Nanobody design against a Pseudoalteromonas protein

The target is a halobacterial output domain-containing protein from Pseudoalteromonas, possibly just one domain of it.

Target sequence: MEVRFEKTSIITLESLREPVLSEVSDALYALQAAPNIEALVSVLGDDVELVDDMHFNIAIKLNYQHVAACLKVELKNNEEVIVTLNSYD

Starting nanobody: QVQLQESGGGLVQPGGSLRLSCAASGFTFSDGYMRWYRQAPGEEREFVAFIFLLFDITNYADSVKGRFTISRDNGKNTLYLQMNSLKPEDTAVYFCVARNYKEPESWGQGTQVTVSS

Structure prediction before any mutation:
């Protein structure tokens, strides 16, 4: 899917540290490479949370119990998304 | 199969500049991200700079912000680190690191930078 960023998300990405930086980068690659949400779920599994017809989230987990960040994704259409990154650490 | 070769290190006076190069082979830059790390004698490796080429996103350690610039040449398999306003505390071996999606990291051999009067 074609990925675009909400403006404040670029600033957040530019401030991330390891290991969160690597995990977010891998999730963004998977989102870009997936042709649709069904393909994304087949790759990321339960890290993807469907919110409604237009929104889903990708949890960035450092371990089973620690969500360090979240990609909030808005579907503009089946091929284009807008991403907001929230960092919790 | 991924190979990284750093170059451009050397001895420079405080306040000087150097440009490090990292020539890559066996990998496609659009499929991953690259970093510079450094290690001074007796210290742990320190993050310096990051580039995620797919989205043209960069990230810097606070100690080098405003002095160092990570970049690449379009159509080349080469990563750069422009280092300006060098300080003695920048003295280290500098490593280029590359990662393709879901692959292990690949490390170069390092290039020595010495900042001394």
């Amino acid at each position: 899917m074609e990925v675009r960023f909400e403006k404040t998300s670029i600033i957040t990405l530019e401030s991330l540290r390891e290991p969160v930086l690597s995990e977010v980068s891998d999730a963004l690659y998977a989102l870009q490479a997936a042709p649709n949400i069904e393909a994304l779920v087949s790759v990321l599994g339960d890290d993807v949370e469907l919110v409604d017809d237009m929104h889903f989230n990708i949890a960035i987990k450092l371990n089973y119990q620690h969500v360090a960040a979240c990609l909030k994704v808005e579907l503009k259409n089946n091929e284009e998304v807008i991403v907001t990154l929230n960092s919790y650490d | 199969q991924v190979q990284l070769q750093e170059s451009g290190g050397g001895l420079v006076q405080p306040g000087g500049s150097l440009r490090l190069s990292c020539a890559a082979s066996g990998f496609t830059f659009s499929d991953g991200y690259m970093r510079w790390y450094r290690q001074a004698p007796g210290e742990e490796r320190e993050f310096v700079a990051f580039i995620f080429l797919l989205f043209d996103i960069t990230n810097y350690a606070d100690s080098v912000k405003g002095r160092f610039t990570i970049s690449r040449d379009n159509g080349k398999n080469t990563l750069y680190l422009q280092m300006n306003s060098l300080k003695p505390e920048d003295t280290a071996v500098y490593f280029c690191v590359a990662r393709n999606y879901k692959e292990p990291e690949s490390w170069g051999q390092g290039t020595q930078v010495t900042v001394s009067s």

The site is largely helical, including the target's Leu21, Ser25, Asp26, Leu28 and Tyr29, with Val3 and Phe5 on a strand and Arg17 in a loop. Numbering is sequential along each chain, and all mutations are in the binder. Every structure here, and every gain, loss or tie, is computed rather than measured. Each design is compared with the best so far, the working design.

Design 1. Asp31→Trp + Leu54→Val leaves the ranking about level, and the starting nanobody remains the working design. In CDR1, Trp31 rests against the target's Tyr29, which the aspartate only grazed. In CDR2, the shorter Val54 keeps the target's Gln32 but loses Tyr29, so gain and loss may cancel.

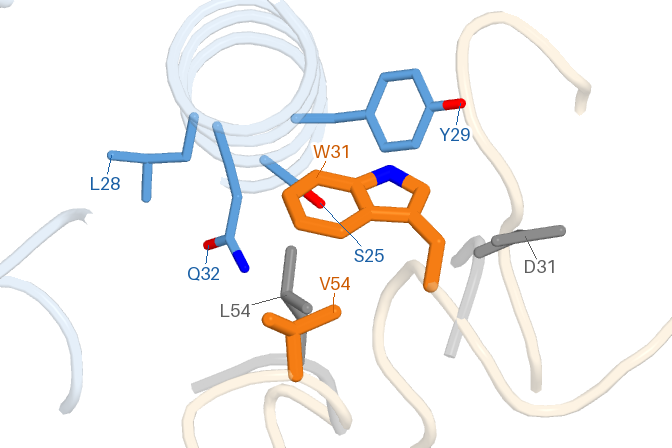
Asp31→Trp + Leu54→Val by the target's Tyr29 and Gln32, with old side chains gray, new ones orange and target residues blue. Only one of the repeated predictions is pictured each time, with dashes for its possible hydrogen bonds; only those that persist from model to model count as bonds in the text.

Design 2. Phe50→Tyr + Ile57→Met ranks lower, with no reliable pose. The original CDR2 residues cover hydrophobic surface: Phe50 meets the target's Leu21, and Ile57 its Phe5 and Leu13. An added hydroxyl or a more flexible chain may suit that surface poorly.

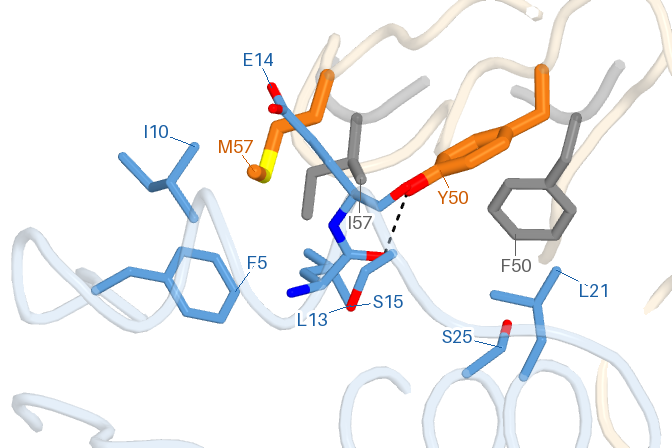
Phe50→Tyr + Ile57→Met with the target's Phe5, Leu13 and Leu21.

Design 3. Asp31→Arg + Phe55→Leu is less likely to bind, by the model, and its placement is uncertain. Asp31 makes little contact, whereas Phe55 spans the target's Val3, Phe5, Leu28 and Gln32. Leucine may underfill that space, though the arginine could also be responsible.

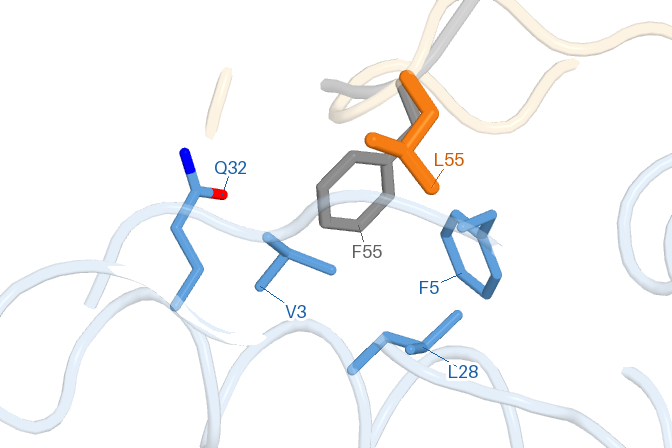
Phe55→Leu with the target's Val3, Phe5, Leu28 and Gln32.

Design 4. Asn59→Ser + Tyr101→Pro is predicted to be tolerated, without displacing the working design. Ser59 still touches the target's Glu14 but loses the asparagine's hydrogen bonds to the target backbone. In CDR3, Pro101 keeps the target's Tyr29 while giving up Asp26 and Ala30. The contacts do not explain why this costs so little.

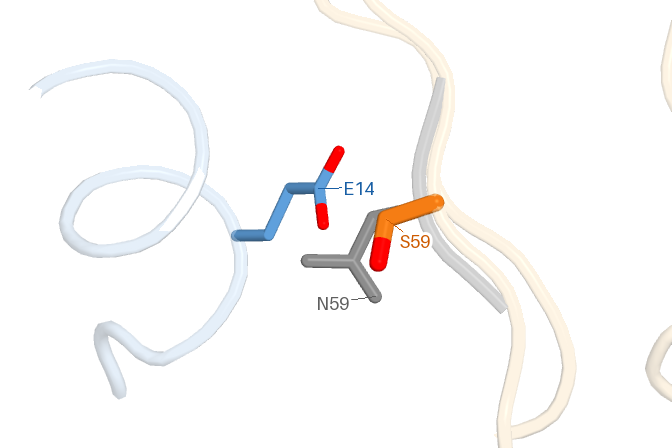
Asn59→Ser by the target's Glu14, with the old binder laid onto the new pose.

Design 5. With Asp31→Ser + Tyr101→Trp, predicted affinity decreases and no dependable pose emerges. Tyr101 lies across the target's Asp26, Tyr29 and Ala30, where a bulkier ring may fit badly, but the serine's effect cannot be separated out.

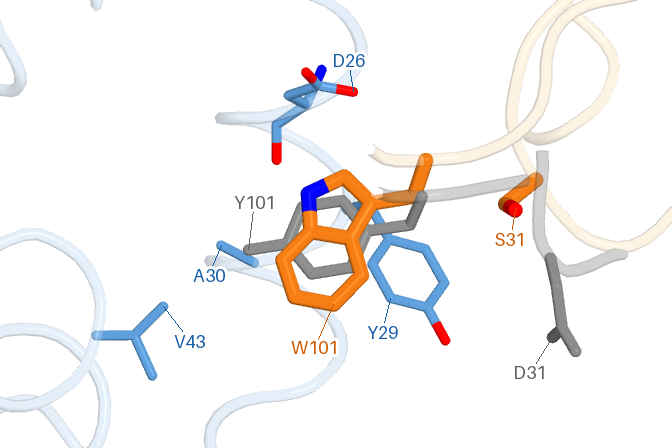
Asp31→Ser + Tyr101→Trp near the target's Asp26, Tyr29 and Ala30.

Design 6. Arg35→Thr ranks higher and becomes the working design. This CDR1 arginine forms a salt bridge with the target's Glu18 and a hydrogen bond to Ser22; threonine makes no lasting contact. However, the binder's Tyr33 now bonds to Glu18, and its Phe47 reaches the target's Arg17. Removing a long side chain may let its neighbors settle better.

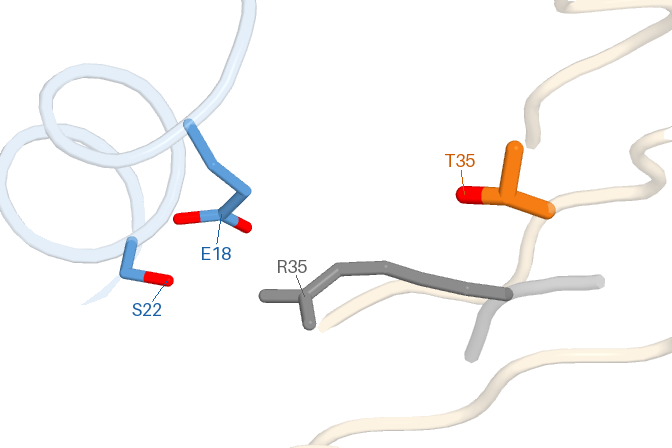
Arg35→Thr with the target's Glu18 and Ser22.

Design 7. Tyr101→Ser is predicted to be damaging. Serine keeps the target's Tyr29 but loses Asp26, and the binder's Tyr33 trades its hydrogen bonds to Glu18 and Ser22 for one to Asp26. Lost packing may matter, although proline was tolerated here in another background.

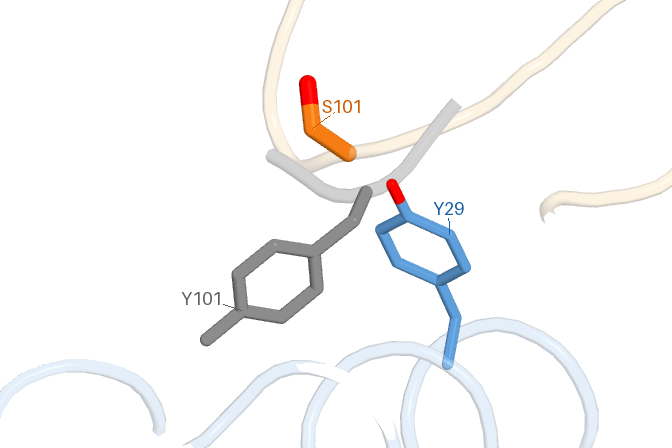
Tyr101→Ser by the target's Tyr29, with the old binder laid onto the new pose.

Design 8. For Tyr33→Phe + Asn100→Gln, predicted affinity decreases sharply, and the model cannot place the binder with confidence. Asn100 has no regular target contact, while Tyr33 hydrogen-bonds to the target's Glu18 and Ser22. The missing hydroxyl is the likelier cause, though it is not tested alone.

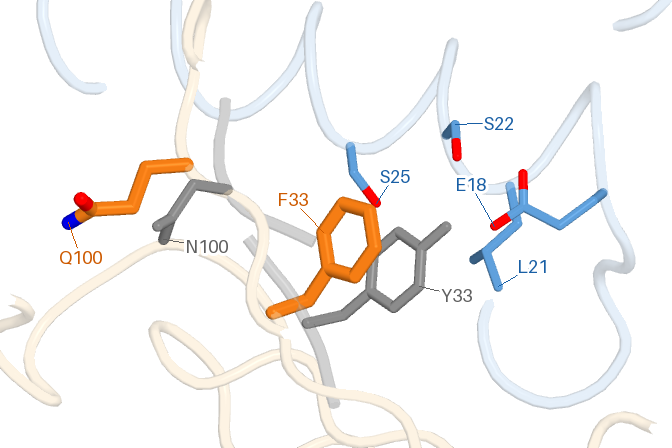
Tyr33→Phe + Asn100→Gln with the target's Glu18, Leu21, Ser22 and Ser25.

Design 9. Tyr101→His ranks lower, without a trustworthy pose. Histidine's smaller, more polar ring may replace tyrosine poorly against the target's Asp26 and Tyr29. With tryptophan also in a losing design, aromatic character alone seems insufficient.

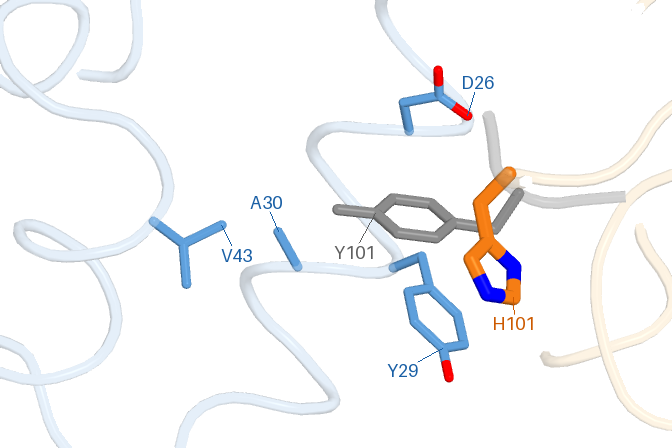
Tyr101→His by the target's Asp26 and Tyr29, with the variant laid onto the earlier design's pose.

Design 10. Arg99→Gln + Lys102→Arg is far less likely to bind, by the model, and the pose is unresolved. Both CDR3 positions engage the target's Asp26, Arg99 through a salt bridge and Lys102 through its backbone. Neutral glutamine cannot supply that salt bridge, which plausibly explains the drop, though the new arginine may contribute.

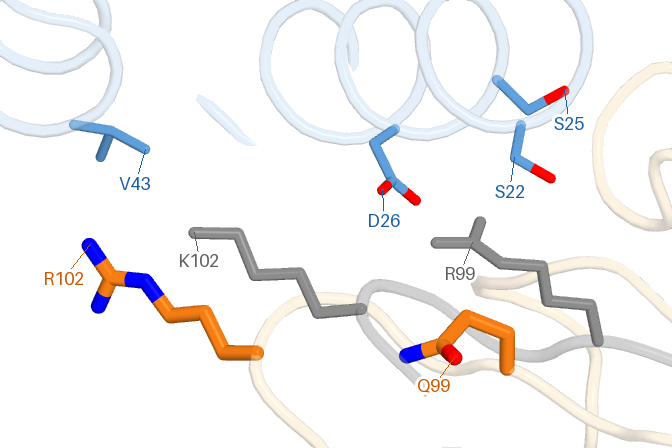
Arg99→Gln + Lys102→Arg near the target's Ser22 and Asp26.

Design 11. Leu54→Met leaves predicted affinity essentially unchanged, so leucine stays. Methionine keeps the target's Tyr29 and exchanges Gln32 for Leu28. Together with the earlier valine, this suggests the position accepts varied hydrophobic shapes.

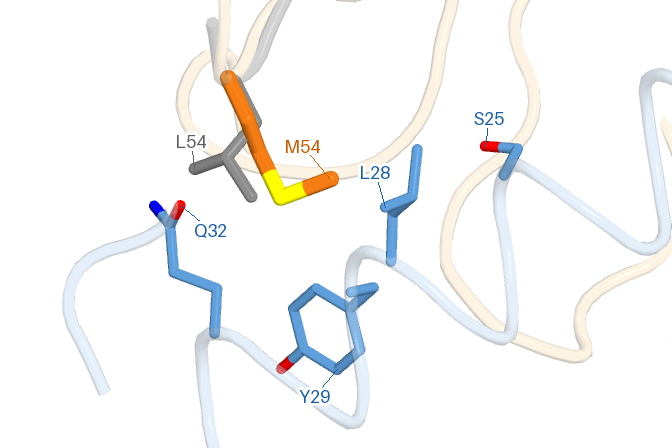
Leu54→Met with the target's Leu28, Tyr29 and Gln32.

Design 12. Asn59→Trp + Glu105→Ile ranks far lower and yields no convincing pose. Isoleucine removes a negative charge near the target's Glu18, which ought to help. Asn59, though, hydrogen-bonds to the backbone of the target's Glu14. Since serine was tolerated there, tryptophan's bulk is a plausible but unproven cause.

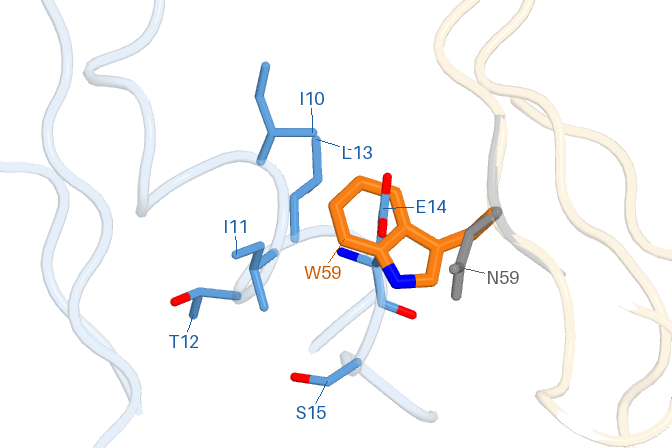
Asn59→Trp near the target's Leu13 and Glu14, with the variant laid onto the earlier design's pose.

Design 13. With Gly32→Phe + Glu103→Gly, predicted affinity increases, and both mutations enter the working design. Gly32 only brushes the target's Ser25, whereas Phe32 hydrogen-bonds to Tyr29 through its own backbone. The binder's Tyr33 switches from Glu18 and Ser22 to the target's Asp26. Position 103 makes no sustained contact either way. Phenylalanine may stiffen CDR1, or losing a negative charge may suit this acidic site.

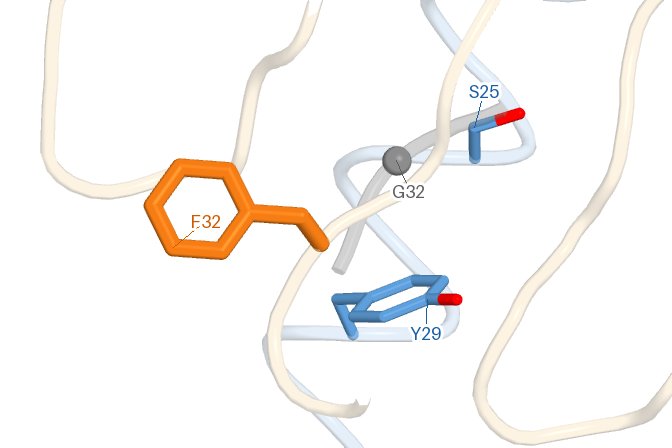
Gly32→Phe with the target's Ser25 and Tyr29.

Design 14. Tyr33→Lys is less likely to bind, by the model. Lysine gains a salt bridge with the target's Glu18 and a hydrogen bond to Ser22, but gives up the ring's contacts with Ser25 and Tyr29 and the bond to Asp26. The binder's Phe52 also loses the target's Leu28 and Tyr29. The charge pair apparently cannot make up for this.

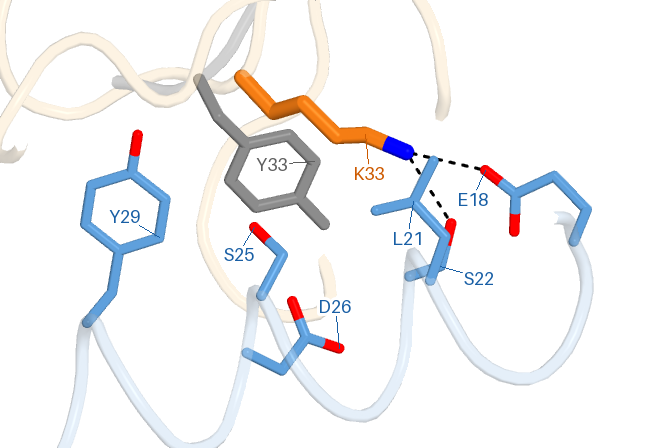
Tyr33→Lys with the target's Glu18, Ser22, Ser25, Asp26 and Tyr29.

Design 15. Tyr33→Trp is predicted to be severely damaging. Tryptophan lies against the target's Ser25, Asp26 and Tyr29, but the hydrogen bond to Asp26 is gone. Taken with phenylalanine and lysine, this suggests the position needs both a ring and a well-placed hydroxyl.

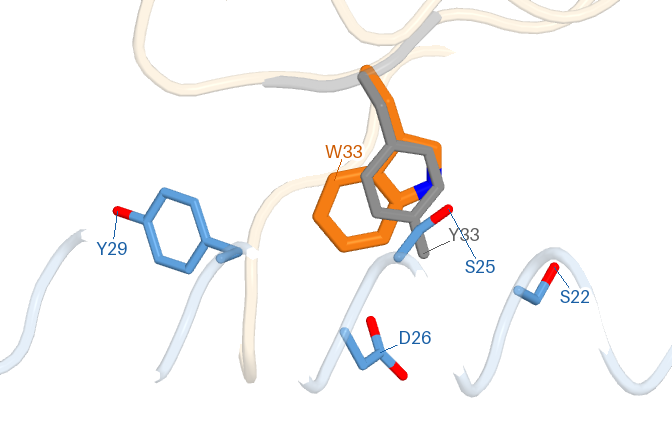
Tyr33→Trp with the target's Ser25, Asp26 and Tyr29.

Design 16. Asp31→Lys + Phe32→Gly ranks much lower. Lys31 leans on the target's Tyr29, but the backbone bond from position 32 to that residue disappears, as does the bond from the binder's Tyr33 to Asp26. This fits Phe32 supporting the loop, although the lysine prevents a clean test.

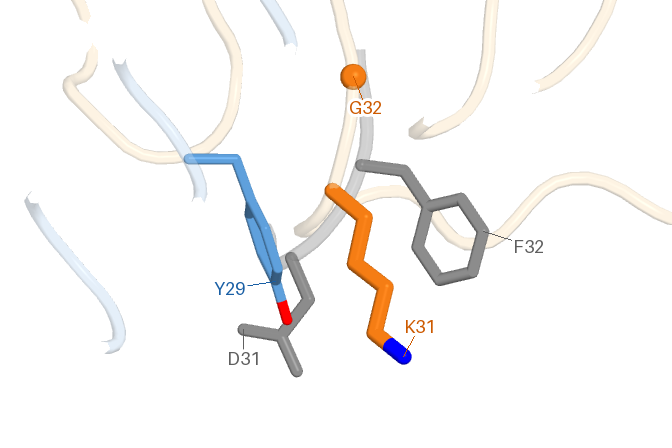
Asp31→Lys + Phe32→Gly by the target's Tyr29.

Design 17. Asp31→Thr + Leu53→Pro is predicted to be advantageous and becomes the working design. Thr31 sits against the target's Tyr29, which the aspartate hardly reached. In CDR2, Pro53 replaces leucine's backbone hydrogen bond to Tyr29 with direct packing. The binder's Phe32 loses its bond to Tyr29, while Tyr33 gains one to the backbone of the target's Ser25. A snugger fit around Tyr29 may be the reason, but neither mutation can take the credit alone.

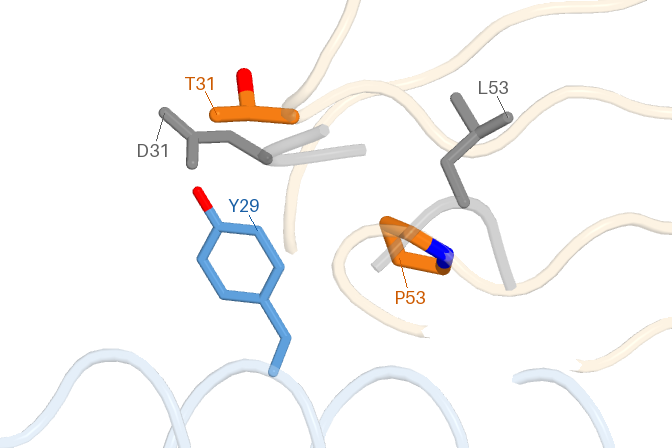
Asp31→Thr + Leu53→Pro by the target's Tyr29.

Design 17 is the best overall, ranking far above the start with a confidently predicted interface. It carries Asp31→Thr + Gly32→Phe + Arg35→Thr + Leu53→Pro + Glu103→Gly.

Final nanobody: QVQLQESGGGLVQPGGSLRLSCAASGFTFSTFYMTWYRQAPGEEREFVAFIFPLFDITNYADSVKGRFTISRDNGKNTLYLQMNSLKPEDTAVYFCVARNYKGPESWGQGTQVTVSS

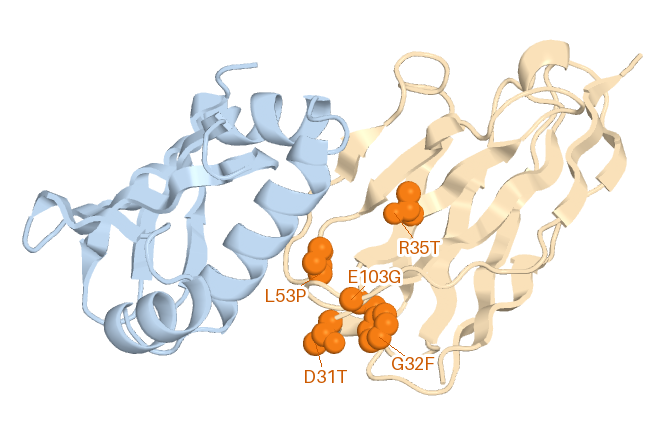
The final complex, target pale blue and binder pale orange, with side chains that differ from the start as orange spheres.

For this target, the predictions favor a hydrophobic CDR2, with Phe50, Phe52, Phe55 and Ile57 covering the target's Val3, Phe5, Leu13, Leu21 and Leu28. They favor Tyr33, a positive Arg99 and Tyr101 around the target's Asp26, and compact Thr31 and Pro53 against its Tyr29, with Phe32 retained in CDR1. A small polar residue suits binder position 59, near the Asp62 salt bridge to the target's Arg17, while position 54 accepts several hydrophobic side chains.

The predictions argue against replacing Tyr33, putting serine or histidine at 101 and, less certainly, neutralizing 99, shrinking 55 or adding bulk at 59. They also discourage chasing the target's Glu18: threonine at 35 and tyrosine at 33 each outrank a residue that forms a salt bridge with it.